The target is a DUF6894 domain-containing protein from Pseudomonadota.

Target sequence: MARYYFDVHDGGPRFDDTGTELAELENVREQAKRLLPDIAREEIPREGDQRTFTVLVKDEGGKPVYSATLTFAGLWLHGQAEPVHLS

Starting minibinder sequence: SNVVKEDLVVEDVPVGGIKDPDEARYVVNVTEQLRQAVANANLIRRQGVTKDAKRVLRTHLWLVREFKENTEVPDFIALLERVERYIEALIAQN

Modelled complex:
Amino acid sequence: MARYYFDVHDGGPRFDDTGTELAELENVREQAKRLLPDIAREEIPREGDQRTFTVLVKDEGGKPVYSATLTFAGLWLHGQAEPVHLS
Amino acid sequence: SNVVKEDLVVEDVPVGGIKDPDEARYVVNVTEQLRQAVANANLIRRQGVTKDAKRVLRTHLWLVREFKENTEVPDFIALLERVERYIEALIAQN
Repeated sequence: MARYYFDVHDGGPRFDDTGTELAELENVREQAKRLLPDIAREEIPREGDQRTFTVLVKDEGGKPVYSATLTFAGLWLHGQAEPVHLS
Repeated sequence: SNVVKEDLVVEDVPVGGIKDPDEARYVVNVTEQLRQAVANANLIRRQGVTKDAKRVLRTHLWLVREFKENTEVPDFIALLERVERYIEALIAQN
């Protein structure tokens, strides 16, 4: 068992001051793969078409052990933000 | 007028002189992640650095700074500082 800290950034930092006891290093990846989509599901509907969510996982010594990033990039394919004048 | 006019190219850091295999893996893996972040930053530079884009850039900047604080490899620190300066300059644009 070791304690890992899951810091998140999506324009501003969210530091994990508690940490999570995990038995294996693979559990770190599993938790990151749950954490990022949960944050994105809550945040993407709120604003903007460009959102990047990053988790950096550190061990108790502050050493980075895992990093994952999830990006949302929306685009109107027909210029919805500006009128398009078709002939 | 402090507009960044050029894309940043991320070049490989030589790893042959790194004795610790875990450190060499860190340099290689983080460099690949830097390529993704820089590719996104280059696209933002070319399309326009909006307020929304600055949010994305701040996330990349934070991660670059974290990686820089966790290496003592001089050539890798130099790469991370180049990326850091580039992203800072993009964020500073109006």

Every structure here, and every verdict on whether a change strengthens, weakens or preserves binding, is computed rather than measured.

What does Arg55Met + Leu63Val + Glu66Lys, in the binder's second helix, do to the starting design?

Prediction: The variant ranks far lower, so the start remains the parent, the best design so far. In the parent, binder Arg55 and Glu66 form salt bridges with target Glu47 and Lys58, while binder Leu63 rests against target Leu56. The variant cannot be placed reliably on the target, plausibly because one charge is removed and the other reversed.

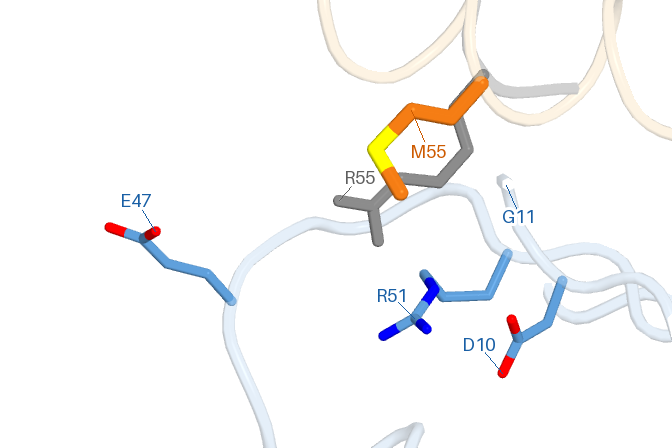
Arg55Met near target Asp10, Gly11, Glu47 and Arg51, with the old side chain gray, the new one orange and target residues blue. Here and below, any dashes link polar atoms that lie close in one sampled model; a bond that most other predictions lack is treated as absent in the text.

How does the same helix respond to Asp52Ile + Arg55Phe + Arg58Leu?

Prediction: This is expected to be a much weaker binder, and no dependable complex emerges. Phenylalanine cannot reproduce the salt bridge to target Glu47, nor can leucine's side chain replace the hydrogen bond from binder Arg58 to the backbone of target Gly11. Hydrophobic groups probably suit these polar loops poorly.

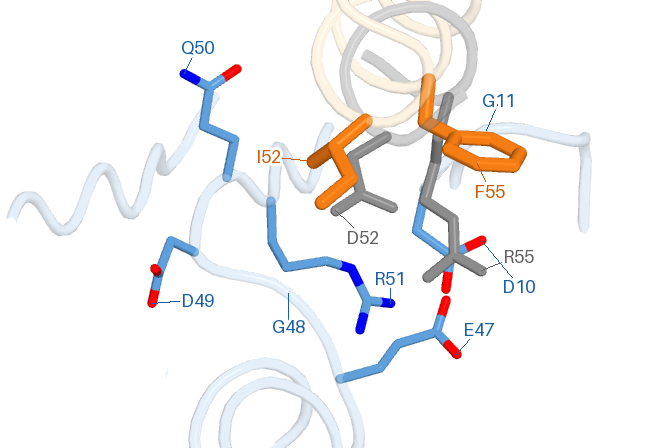
Arg55Phe and Asp52Ile beside target Asp10, Gly11 and Glu47 through Arg51.

What about Leu63Met + Phe67Gln + Asn70Trp, farther along helix 2?

Prediction: It ranks about level, and the parent stays. Binder Asn70 touches target Pro64, whereas tryptophan covers target Gly61 through Pro64 and hydrogen-bonds to the Gly62 backbone. However, binder Met63 gives up leucine's packing against target Leu56, and position 67 remains marginal. Gains and losses may cancel.

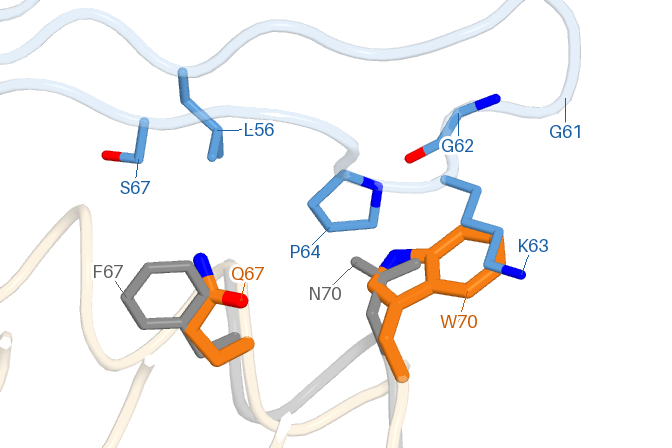
Asn70Trp and Phe67Gln with target Leu56, Gly61 through Pro64, and Ser67.

Where does Asp52Leu + Arg55Met + Arg58Thr land?

Prediction: The calculation strongly disfavors it and finds no convincing bound arrangement. Methionine is long but has no charge to offer target Glu47, and threonine is probably too short to reach target Gly11 as binder Arg58 does.

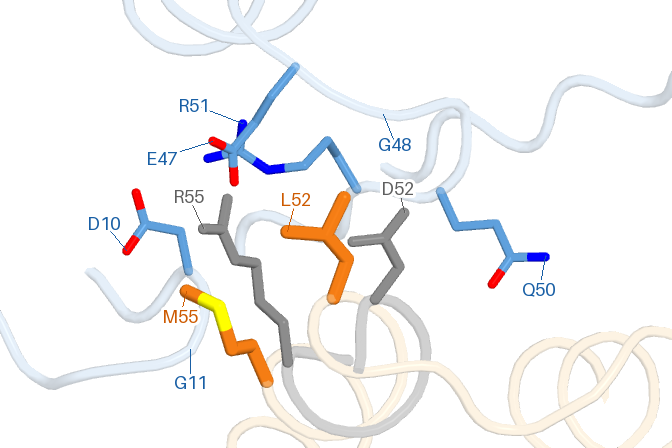
Arg55Met and Asp52Leu near target Asp10, Glu47, Gln50 and Arg51.

What happens with Gln36His + Asn40Gln + Val56Ser, spanning helices 1 and 2?

Prediction: This is expected to be a much stronger binder, and it becomes the parent. Binder Val56 presses against target Gln50 and Thr52; serine instead hydrogen-bonds to Thr52. Binder Thr59 now packs against that threonine too, although binder Arg58 loses its bond to target Gly11. In helix 1, His36 has no stable contact and Gln40 only grazes target Thr71. A small hydroxyl side chain facing a polar strand is an attractive explanation, but no variant isolates it.

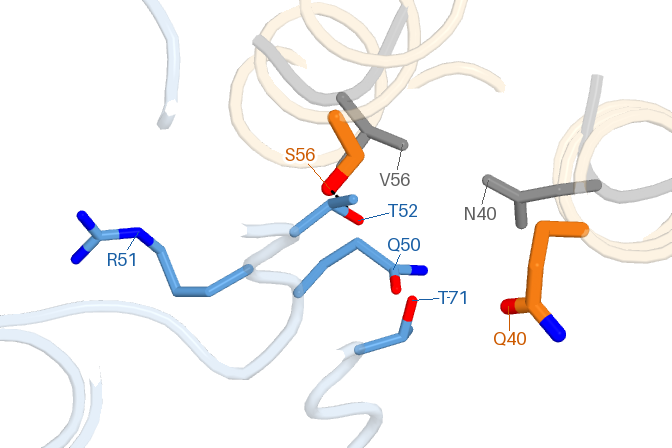
Val56Ser and Asn40Gln with target Gln50, Arg51, Thr52 and Thr71.

Does Lys68Arg, in helix 2, change anything?

Prediction: Binding is expected to stay about the same, and the substitution is not kept. Both side chains are positive, and neither engages the target consistently.

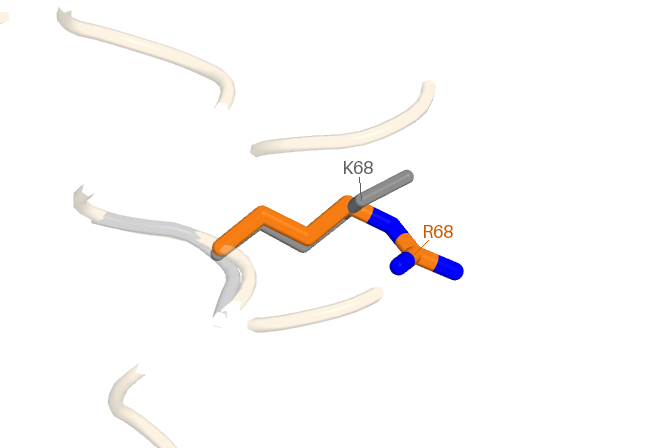
Lys68Arg, with no target residue near enough to show.

How does Arg55Lys + Thr59Ser + Leu63Phe compare with the parent?

Prediction: It ranks far lower. Binder Lys55 loses arginine's packing and its salt bridge to target Glu47, yet stays near the positive target Arg51. Binder Ser59 loses the hydrogen bond to target His9 and the packing against Thr54. Binder Phe63 spreads over target Thr54, Val55, Leu56 and Ser67, while binder Trp62 loses contact with Thr54. Even conservative substitutions, it seems, can disturb a close fit.

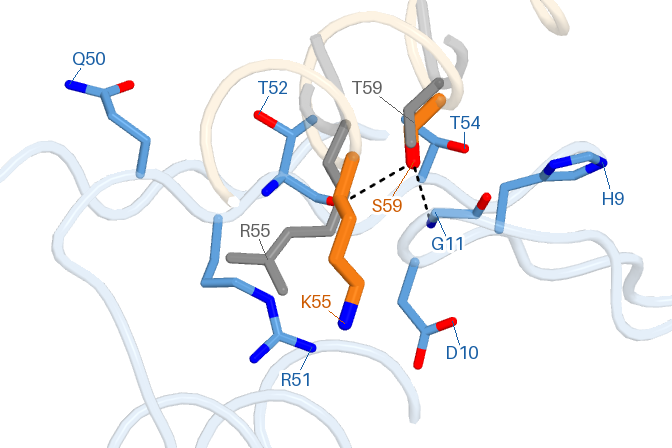
Thr59Ser and Arg55Lys among target His9, Gly11, Arg51, Thr52 and Thr54.

What would you expect from Gln40Tyr + Asp52Tyr + Ser56Thr?

Prediction: The combination is expected to hurt greatly. Binder Tyr40 and Tyr52 settle against target Thr71 and Glu47, replacing glancing contacts, and binder Thr56 keeps the hydrogen bond to target Thr52 while adding packing. These contacts do not explain the drop.

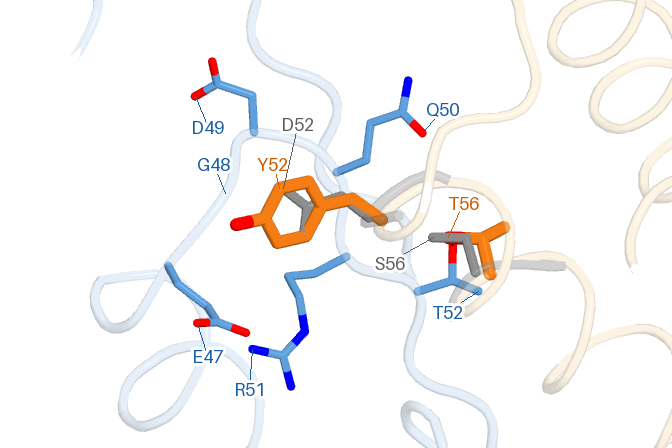
Ser56Thr and Asp52Tyr alongside target Glu47 through Thr52.

And Ile44Met + His60Ser + Asn94Leu, in helix 1, helix 2 and the binder's tail?

Prediction: A much weaker binder is expected. Methionine brushes target Gln50 as isoleucine does, serine loses histidine's faint contact with target Thr52, and binder position 94 stays unengaged. The harm may be indirect: binder Thr59 and Trp62 both lose their packing against target Thr54, although binder Leu63 gains it and new contacts form with target Asp10 and Asp49.

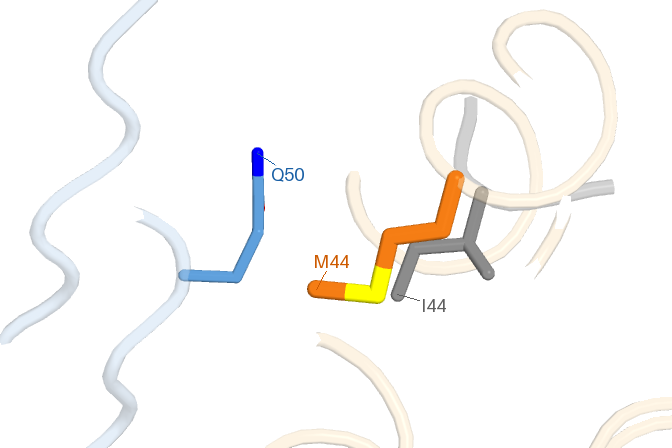
Ile44Met next to target Gln50.

How does Asp52Asn + Arg55Val + Asn70Ser fare?

Prediction: It ranks lower than the parent. Binder Val55 only skims target Asp10 and Gly11, giving up the salt bridge to Glu47. Binder Asn52 stays peripheral, and Ser70 still meets target Pro64. New contacts, including binder Trp62 with target Pro13 and binder Phe67 with target Leu56, may cushion the loss.

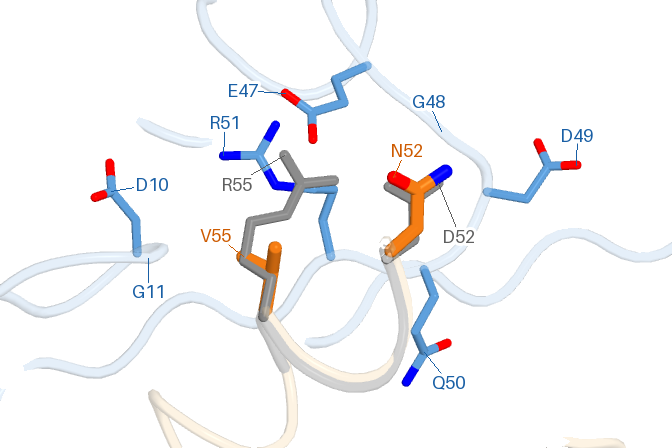
Arg55Val and Asp52Asn near target Asp10, Gly11 and Glu47 through Arg51.

What follows from Gln40Phe + Ala53Gly + Leu63Val?

Prediction: This variant is strongly disfavored by the calculation. Binder Phe40 gains packing against target Thr71, and Gly53, like alanine, hardly reaches target Gln50. Binder position 63 shifts from target Leu56 to Thr54, which binder Thr59 and Trp62 no longer pack against. That rearrangement may be costly, as may the lower helix propensities of glycine and valine.

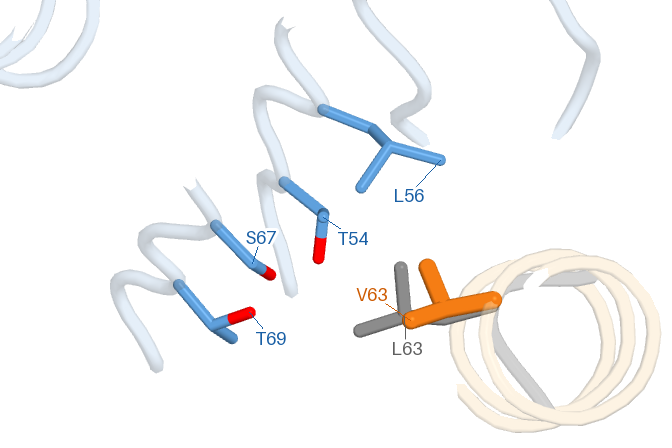
Leu63Val with target Thr54, Leu56, Ser67 and Thr69.

What does Asn94Gln do by itself?

Prediction: The ranking is essentially unchanged, and the parent stays. The binder's terminal residue keeps its amide on a longer side chain, with no lasting target contact either way.

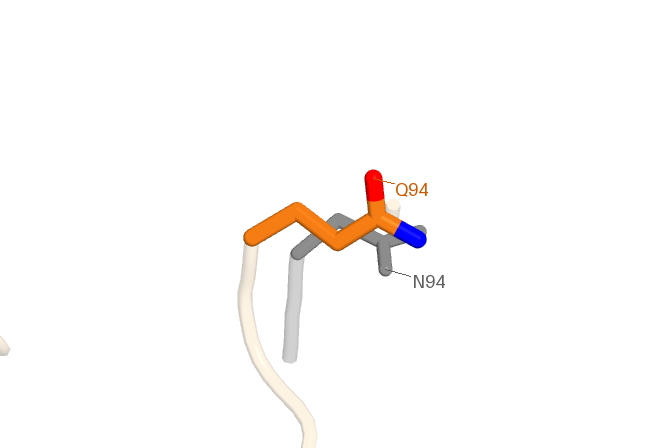
Asn94Gln, with no target residue within drawing range.

Will Asp52Glu + Arg55His + Thr59His help or hurt?

Prediction: It is expected to hurt badly, leaving no trustworthy model of the complex. Binder Thr59 nestles among target His9, Thr52 and Thr54, hydrogen-bonding to His9 and the Gly11 backbone, and a histidine ring may not fit there. At binder position 55, a mostly neutral histidine is unlikely to preserve the salt bridge to target Glu47.

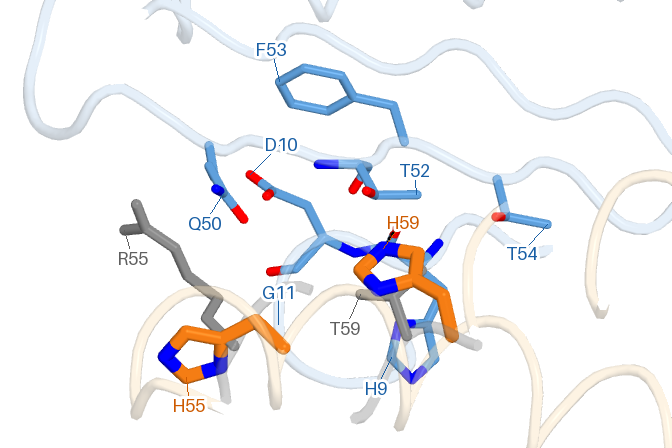
Thr59His and Arg55His beside target His9, Gly11, Thr52 and Thr54.

What about Leu80His, in helix 3?

Prediction: The calculation favors it, making this the new parent. Neither leucine nor histidine holds a contact with the target, and binder Gln33 loses its hydrogen bond to target Ser67. The interface therefore leaves the gain unexplained; an effect on the binder's own fold is one possibility.

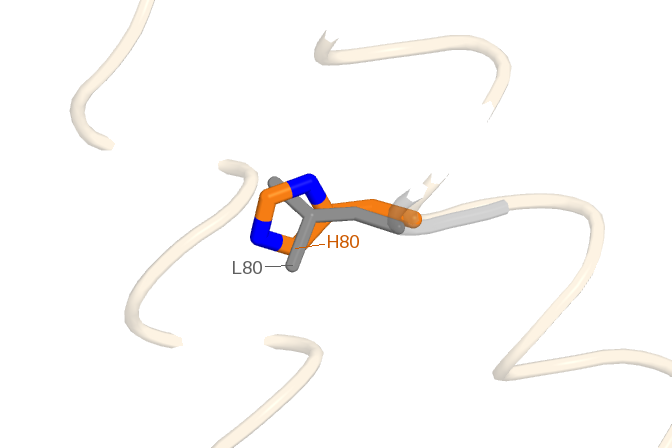
Leu80His, with no target residue close enough to appear.

How does Val3Leu, near the binder's N-terminus, compare?

Prediction: It ranks about the same and is set aside. One hydrophobic side chain replaces another in a loop, and neither makes a persistent target contact.

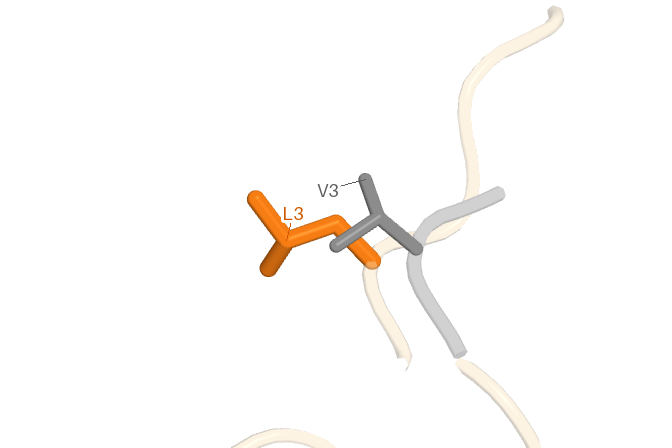
Val3Leu, without any target residue nearby to draw.

What comes of Ser56His + Trp62Gln + Asn70Tyr?

Prediction: This is expected to be a far weaker binder, and its placement on the target is uncertain. In the parent, binder Trp62 lies across target Asp7, His9, Thr54 and Leu56, a surface glutamine is unlikely to cover. Histidine may also crowd the spot where binder Ser56 now hydrogen-bonds to target Gln50 and Thr52. The effect of tyrosine, replacing a contact with target Pro64, cannot be separated out.

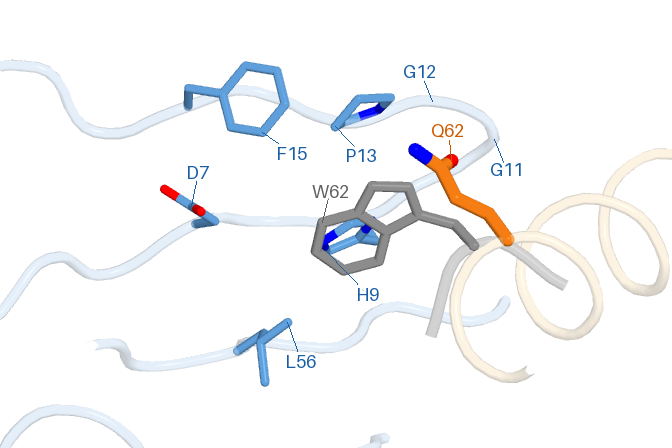
Trp62Gln facing target Asp7, His9, Pro13, Phe15 and Leu56.

Where does Val3Leu + Ala37Pro + Asn94Gln rank?

Prediction: It ranks higher, and all three substitutions pass into the parent. None of these positions contacts the target steadily, before or after. Binder Gln33, however, now packs against target Ser67 and hydrogen-bonds to its side chain and backbone, while binder Ser56 and Leu63 lose packing against target Gln50 and Leu56. Proline may bend helix 1 and reposition Gln33. The other substitutions are each neutral alone, but Ala37Pro is never tested separately, so this remains an inference.

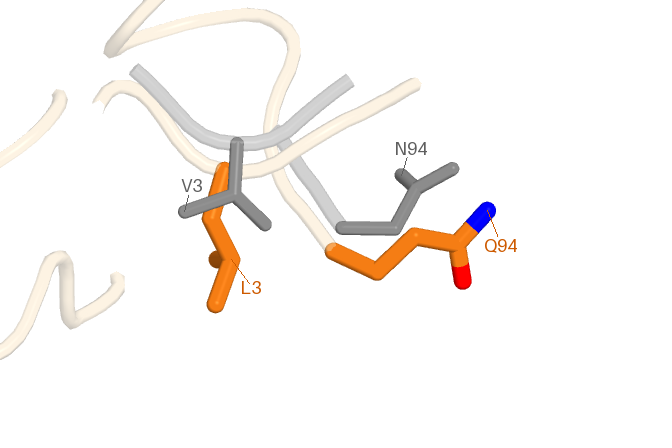
Val3Leu and Asn94Gln, with no target residue close enough to include.

What is the effect of Ile44Ser + Asp52Gln + Arg55Tyr?

Prediction: The variant ranks far lower, with no reliable bound structure, and is dropped. In this parent, binder Ile44 leans on target Gln50, binder Asp52 hydrogen-bonds to the backbone of target Asp49, and binder Arg55 lies against target Gly11 and Arg51. The salt bridge to target Glu47 is already absent, which suggests that shape and hydrogen bonding matter here beyond charge pairing.

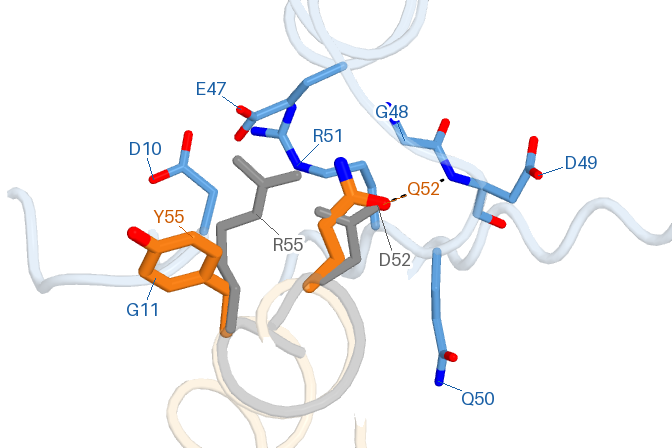
Arg55Tyr and Asp52Gln near target Asp10, Gly11 and Glu47 through Arg51.

The best design overall carries Val3Leu + Gln36His + Ala37Pro + Asn40Gln + Val56Ser + Leu80His + Asn94Gln and is expected to be a much stronger binder than the start.

Final sequence: SNLVKEDLVVEDVPVGGIKDPDEARYVVNVTEQLRHPVAQANLIRRQGVTKDAKRSLRTHLWLVREFKENTEVPDFIALHERVERYIEALIAQQ

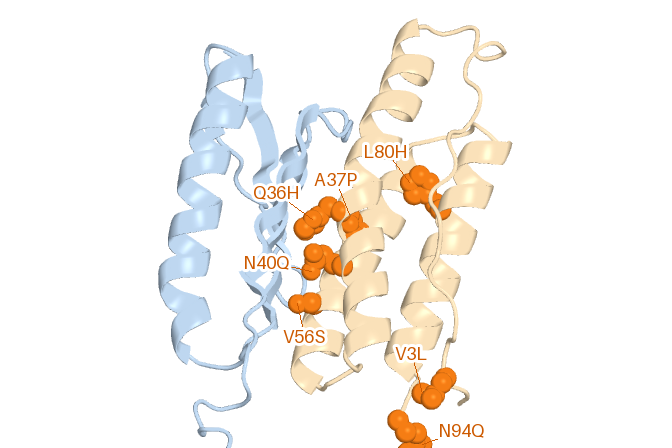
The final complex, with the target pale blue, the binder pale orange and side chains that differ from the start as orange spheres.

So what does this target want from a binder? The predictions favor helix 2 lying across the target's strands with small hydroxyl side chains at its center: Ser56 bonding to target Gln50 and Thr52, and Thr59 to target His9 and Gly11. Beside them, the favored design keeps a broad aromatic, Trp62, over target Asp7, His9, Thr54 and Leu56, and an acid, Glu66, paired with target Lys58. It also keeps binder Asp52 and the long, positive Arg55; every variant replacing either ranks lower, although neither is changed alone. Helix 1 adds mostly polar support, with Asp22 pairing with target Lys63, Gln33 bonding to target Ser67, and His36 and Gln40 meeting target Thr71.

The predictions disfavor combinations that put hydrophobic residues at binder positions 52 and 55, place bulky rings at 56 or 59, or pull Trp62 away from target Thr54. Added packing alone is no assurance of a higher rank, and substitutions outside the interface can matter in ways the contacts do not reveal.